# A nanobody against a PHD-family domain from Trifolieae

A protein surface made largely of loops poses a mixed chemical problem. At this site, oily side chains lie among positive and negative charges and exposed backbone, and a binder must cover the first without stranding the others away from water. The target is a putative cellulose synthase (UDP-forming) chromatin regulator of the PHD family, from Trifolieae, and the sequence may represent just one domain.

Target sequence: MAALSAPLCRICFKDVGKTVDGEPFIACSVCVYPVCRLCYEDEREDGKQSCPQCNTRYKRHKGRQSL

Starting nanobody: QVQLVESGGGLVQAGASLRLSCAASGSISDSIYNIMGWYRQAPGKQRELVAAINLGKRITNYADSVKGRFTISRDRAKNMVYLQMNSLKPEDTAVYYCNFEWPGGGPLHVSWGQGTQVTVSS

Predicted starting complex, target first:
Amino acid sequence: MAALSAPLCRICFKDVGKTVDGEPFIACSVCVYPVCRLCYEDEREDGKQSCPQCNTRYKRHKGRQSL
Amino acid sequence: QVQLVESGGGLVQAGASLRLSCAASGSISDSIYNIMGWYRQAPGKQRELVAAINLGKRITNYADSVKGRFTISRDRAKNMVYLQMNSLKPEDTAVYYCNFEWPGGGPLHVSWGQGTQVTVSS
Repeated sequence: MAALSAPLCRICFKDVGKTVDGEPFIACSVCVYPVCRLCYEDEREDGKQSCPQCNTRYKRHKGRQSL
Repeated sequence: QVQLVESGGGLVQAGASLRLSCAASGSISDSIYNIMGWYRQAPGKQRELVAAINLGKRITNYADSVKGRFTISRDRAKNMVYLQMNSLKPEDTAVYYCNFEWPGGGPLHVSWGQGTQVTVSS
């Protein structure tokens, strides 16, 4: 992508969005595969445990089973 | 190992319609991580996105310059993706490329077709 805009979510094509600190939302901190927060949360709710690009396991989030 | 072949390009007058086809050979899964799209490149310009479709969700995205005029669609049974182009303008003149993007094994994979020329005369 030649534009300087934020990367688009590969599931819904909306902007991946930002955290409260103004930084881009990052689902996978290893490869930065672009997925917005809502699509990421939907995938985790459906049991997705790892990044589809690099297969790195996602971090746990509050409201999920603690290990 | 997916090969893509575009067809349907040609020379038309402004205001006309064209339908581009992208035939995929090889196995394509309609996964929510798999994307097919249309890009275009005019002489002296960078290749730009025209339209994309997420194969699993069927969610679509369009460049602002084509919204309301172009429609991307997927025919899973025929392993095809189409671009219906209505109300064509001279500024739509470009080589149009189909692509297929999928993740896995570390890198993001992309396959491109050879392109089909669309020329819109005023």

Nothing here is measured: the structures are predictions, and every statement about binding is inferred from them. Numbering runs sequentially along each chain, without an antibody numbering scheme. All substitutions are in the nanobody's chain, and each candidate is made from, and compared with, the best design so far.

At the start, the binding loop CDR1 spans the target's Arg10, Phe13 and helical Glu43. CDR2 covers the target's loop from Arg10 to Phe13, while CDR3 reaches its Arg10, Tyr33, Pro52 and Gln53.

## Tyrosine 33 to glutamine, asparagine 54 to aspartate

This candidate is predicted to diminish binding sharply and is discarded. The binder's Tyr33, in CDR1, hydrogen-bonds to target Glu43, and Asn54, in CDR2, bonds to the backbone of target Arg10 and Ile11. The candidate has no reliable pose in which to trace these contacts. Aspartate lacks asparagine's hydrogen-bond donor, a plausible cost, but the pair cannot be separated here.

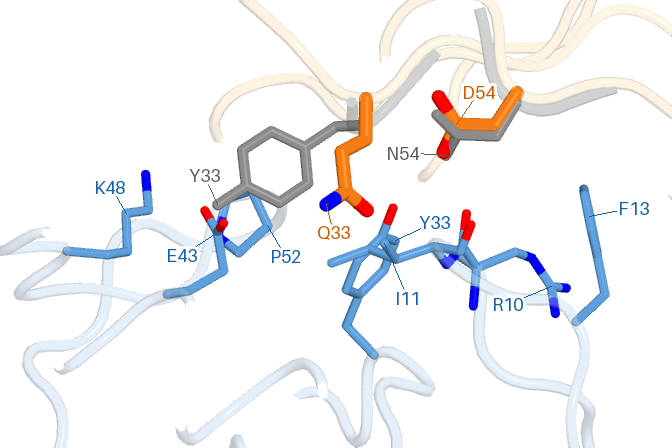
Tyrosine 33 to glutamine and asparagine 54 to aspartate, overlaid on the earlier pose near target Arg10, Ile11 and Glu43, with old side chains gray, new ones orange and target residues blue. These views use one predicted model apiece and draw its polar contacts as dashes; some don't hold up in repeat predictions, and the text doesn't count them.

## Isoleucine 59 to tyrosine, proline 103 to leucine

Together these substitutions are predicted to diminish binding, and neither is kept. In CDR2, Tyr59 adds target Ile11 and Phe13 to isoleucine's contact with Cys12. In CDR3, however, Leu103 retains target Tyr33 but loses proline's contacts with Pro52 and Gln53. Hydrogen bonds to target Glu43 and the Ile11 backbone also disappear. Proline's rigid ring may help hold the loop in place.

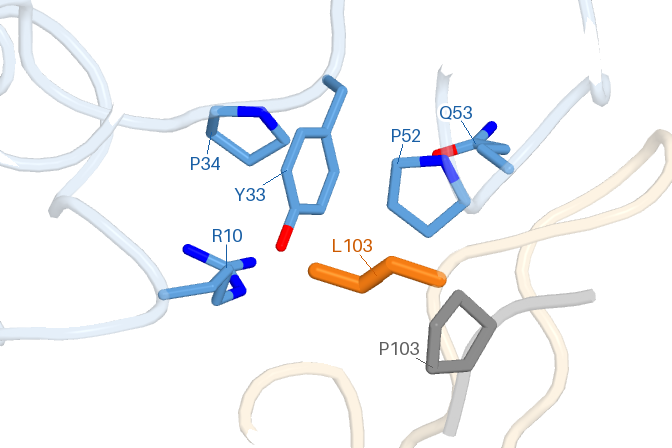
Proline 103 to leucine, with target Tyr33, Pro52 and Gln53.

## Isoleucine 32 to serine, leucine 108 to phenylalanine

Predicted binding is essentially unchanged, so the starting design stays. In CDR1, Ser32 hydrogen-bonds to target Glu43, which isoleucine only rests against. In CDR3, Phe108 lies against target Tyr33, which leucine merely grazes. These sensible pairings bring no evident net gain.

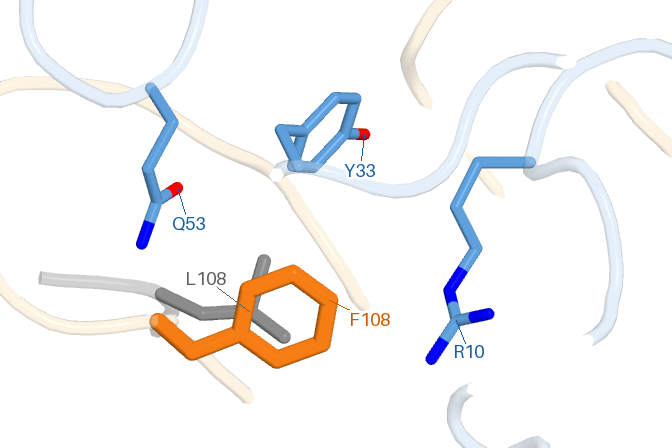
Leucine 108 to phenylalanine, with target Arg10, Tyr33 and Gln53.

## Glycine 105 to arginine, leucine 108 to phenylalanine

This CDR3 pair is predicted to leave binding about the same and is set aside. Arg105, like glycine, only brushes target Gln53. Phe108 contacts target Ala2, Tyr33 and Gln53, but the binder's Gly106 loses its backbone hydrogen bond to Gln53. Gain and loss may cancel.

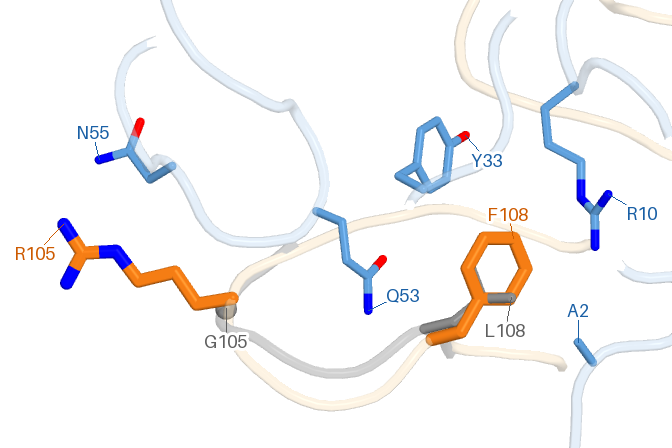
Glycine 105 to arginine and leucine 108 to phenylalanine, with target Ala2, Tyr33 and Gln53.

## Alanine 52 to serine

No real change in binding is predicted, and alanine stays. Both small CDR2 side chains sit against target Phe13, so the added hydroxyl seems tolerated without being useful.

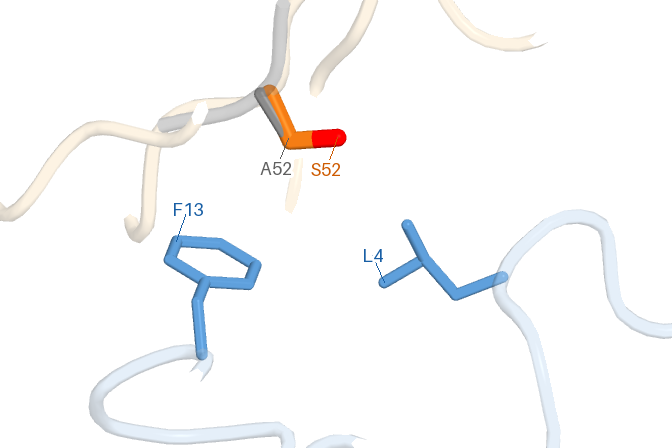
Alanine 52 to serine, with target Leu4 and Phe13.

## Isoleucine 32 to threonine, proline 107 to tyrosine

The candidate is predicted to boost binding and becomes the best design so far. Position 32 shifts its contact from target Glu43 to Ile11, a suitable partner for threonine's methyl group, and the binder's Tyr33 gains packing against both. In CDR3, Tyr107 stays as marginal to target Gln53 as proline. The visible gains lie in CDR1, although removing proline could also matter.

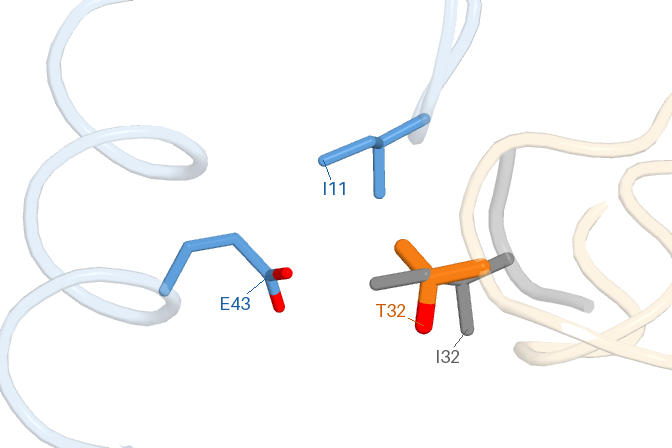
Isoleucine 32 to threonine, with target Ile11 and Glu43.

## Tyrosine 107 to serine

Predicted binding holds steady, and Tyr107 is retained. Serine skims target Gln53 just as tyrosine does, suggesting that the aromatic ring contributes little.

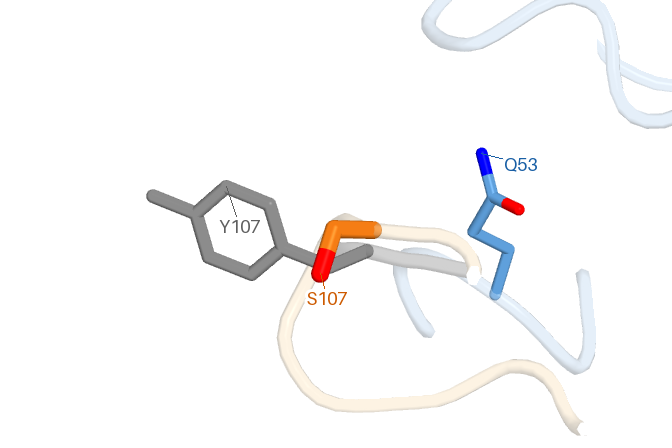
Tyrosine 107 to serine, with target Gln53.

## Tyrosine 107 to glutamine

Glutamine makes no appreciable difference to predicted binding and is not adopted. Its amide could form hydrogen bonds, yet it too hardly reaches target Gln53. This position appears peripheral.

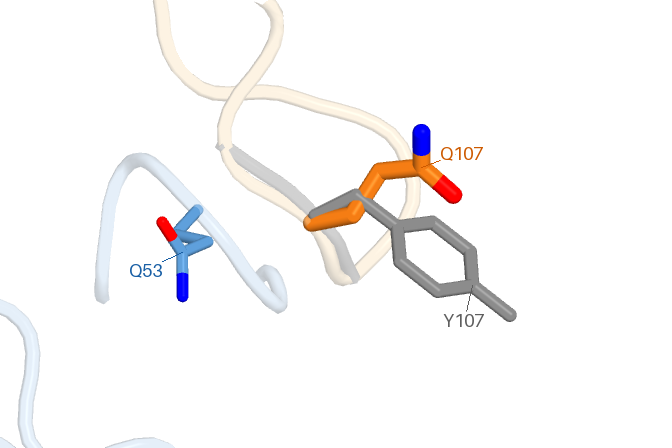
Tyrosine 107 to glutamine, with target Gln53.

## Asparagine 61 to serine, asparagine 99 to aspartate

These substitutions are predicted to have little effect on binding and are dropped. Ser61 preserves asparagine's CDR2 contact with target Phe13. In CDR3, Asn99 has no stable partner, and Asp99 only grazes target Ala3, which offers no complementary charge.

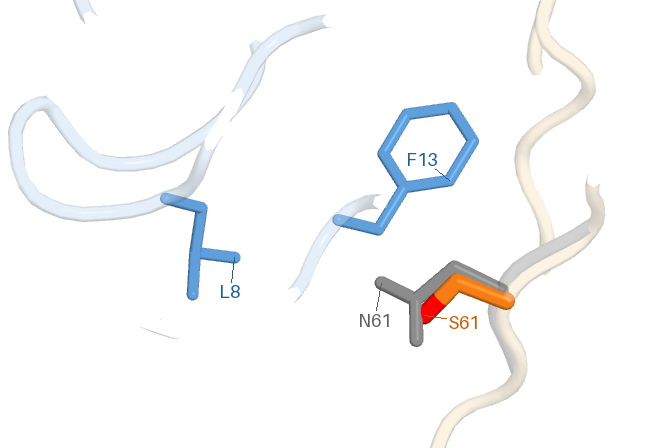
Asparagine 61 to serine, with target Leu8 and Phe13.

## Tyrosine 33 to glutamine

On its own, this substitution is predicted to boost binding, and it is carried forward. The binder's Tyr33 contacts target Ile11, Glu43, Lys48 and Pro52, whereas Gln33 keeps only Pro52. However, neighboring Thr32 takes over the hydrogen bond to Glu43, and Leu108 settles against target Arg10, while binder Ile35 and Ile59 lose contact with target Leu4 and Phe13, respectively. Removing the bulky ring may let other residues fit better.

The result also casts suspicion on Asp54 in the first candidate, though the surrounding sequence now differs.

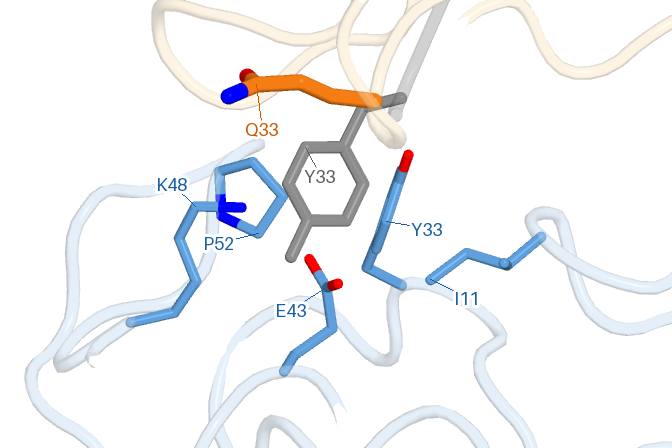
Tyrosine 33 to glutamine, with target Ile11, Glu43, Lys48 and Pro52.

## Isoleucine 35 to glutamine, asparagine 61 to phenylalanine

Binding is predicted to diminish, so both are rejected. In CDR1, Gln35 trades isoleucine's packing against target Arg10 for a hydrogen bond and still touches Phe13. Phe61 adds target Leu8 to its Phe13 contact, and the binder's Gln33 gains a backbone hydrogen bond to Arg10. These contacts do not explain the decline, though burying a polar amide or crowding Phe13 might.

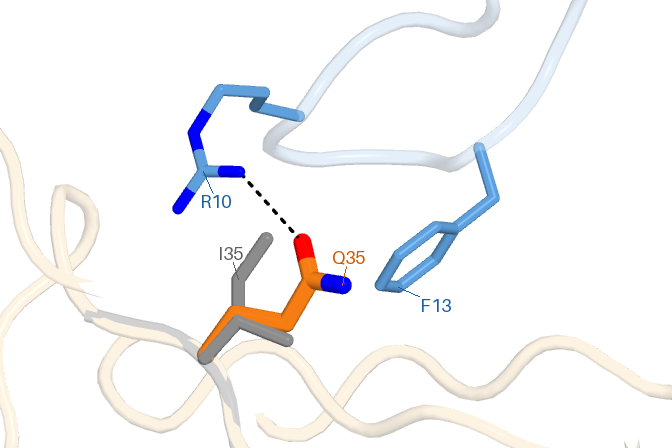
Isoleucine 35 to glutamine, with target Arg10 and Phe13.

## Lysine 57 to histidine, glycine 106 to leucine

This candidate is predicted to diminish binding greatly and goes no further. Lys57, in CDR2, lies against target Ile11, and Gly106 makes a backbone hydrogen bond with target Gln53. No dependable pose emerges after substitution. Leucine may disallow a backbone shape open to glycine, or histidine may fit Ile11 less well than lysine's flexible chain.

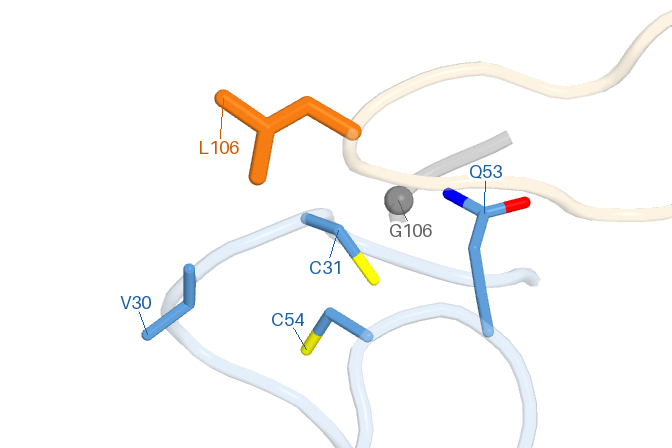
Glycine 106 to leucine, with target Val30, Cys31, Gln53 and Cys54.

## Asparagine 54 to glutamate, isoleucine 59 to threonine

A steep drop in binding is predicted, and the pair is discarded. Asn54 bonds to the target's Arg10 backbone and contacts Ile11 and Phe13, while Ile59 covers target Cys12. Their replacements yield no credible pose. Both candidates with an acid at 54 fare very poorly, consistent with a need for a neutral donor, but each carries a second substitution.

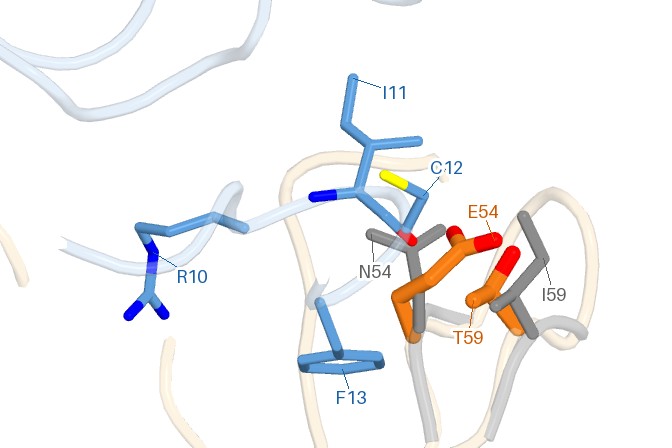
Asparagine 54 to glutamate and isoleucine 59 to threonine, overlaid on the earlier pose beside target Arg10, Ile11, Cys12 and Phe13.

## Serine 31 to aspartate, glutamate 101 to aspartate

The pair is predicted to boost binding, giving a new best design so far. In CDR3, Asp101 preserves glutamate's salt bridge to target Arg10 and adds a backbone hydrogen bond to it. The binder's Gln33 also gains a backbone bond to Arg10, and Leu108 meets target Gln53. The shorter acid may draw the partners closer. Position 31, in CDR1, has no lasting contact before or after, although its added charge could contribute.

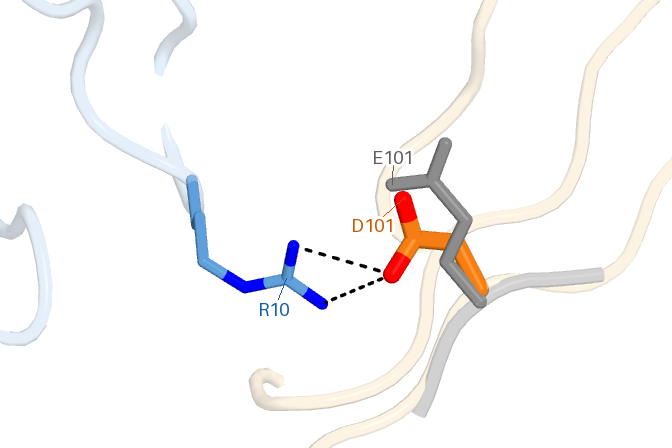
Glutamate 101 to aspartate, with target Arg10.

## Threonine 32 to glutamine, asparagine 61 to isoleucine

Here the substitutions are predicted to diminish binding, and neither is adopted. Gln32 keeps threonine's Ile11 contact and Glu43 hydrogen bond on the target but loses its packing against Glu43. Ile61 touches target Phe13 as asparagine does. Farther away, binder Leu108 loses target Tyr33 and Gln53, suggesting that the larger side chains shift the overall fit.

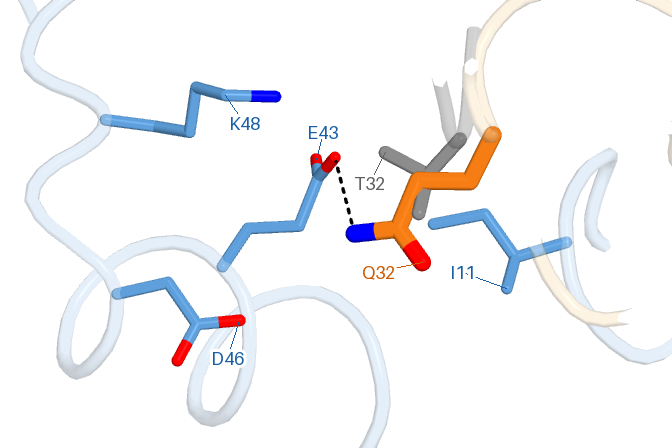
Threonine 32 to glutamine, with target Ile11, Glu43, Asp46 and Lys48.

## Aspartate 101 to tyrosine, tyrosine 107 to isoleucine

This combination is predicted to diminish binding and is not kept. Tyr101 scarcely reaches target Arg10, forfeiting aspartate's salt bridge and backbone bond. Binder Gln33 loses its Arg10 bond too, and Leu108 leaves target Tyr33 and Gln53. A new salt bridge from Asp31 to target Lys48 apparently cannot compensate. Ile107 remains peripheral to target Gln53, so the missing acid is the likelier cause.

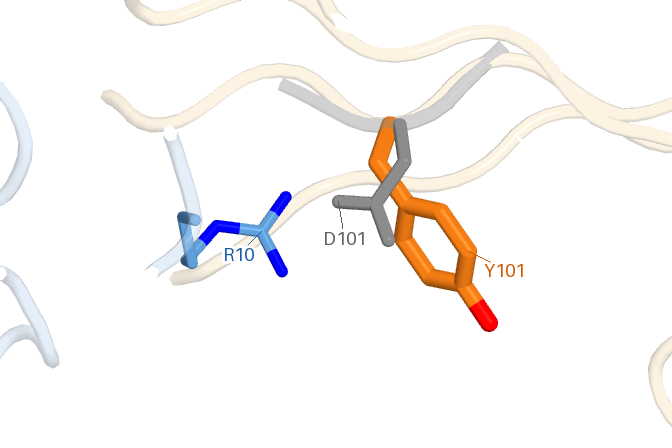
Aspartate 101 to tyrosine, with target Arg10.

## The final design

The best design overall carries five substitutions: serine 31 to aspartate, isoleucine 32 to threonine, tyrosine 33 to glutamine, glutamate 101 to aspartate and proline 107 to tyrosine. Together they are predicted to boost binding greatly over the start, although confidence in the modelled interface is only moderate.

Final nanobody: QVQLVESGGGLVQAGASLRLSCAASGSISDDTQNIMGWYRQAPGKQRELVAAINLGKRITNYADSVKGRFTISRDRAKNMVYLQMNSLKPEDTAVYYCNFDWPGGGYLHVSWGQGTQVTVSS

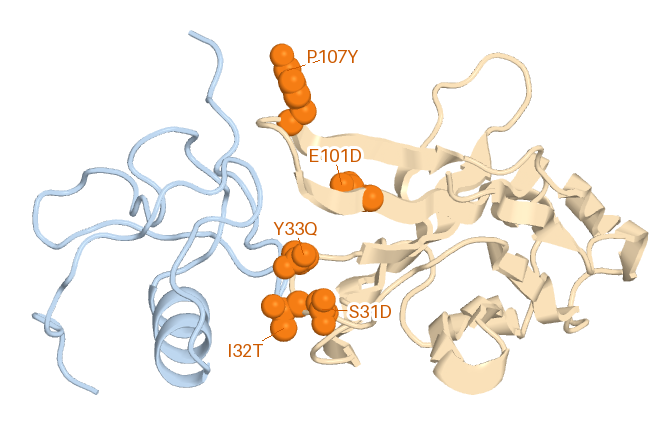
The final complex, with the target pale blue, the binder pale orange and side chains that differ from the start shown as orange spheres.

## What this target wants from a binder

The predictions favor surrounding target Arg10 with a short acid at binder position 101, backbone hydrogen bonds involving Gln33 and Asn54, and nonpolar packing from Ile35 and Leu108. In CDR1, they favor compact threonine at 32, bridging target Ile11 and Glu43, beside glutamine rather than tyrosine at 33. The target's Ile11, Cys12 and Phe13 are covered by binder Lys57, Ile59 and small residues at 52 and 61. Binder Pro103, Gly105 and Gly106 fit CDR3 against the target around Gln53, while position 107 tolerates varied side chains.

The predictions disfavor an acid at 54, loss of the acid at 101, large hydrophobic residues at 61, and leucine at 103 or 106, though each warning rests on paired substitutions. Throughout, they favor a close fit of the loops over simply adding contacts.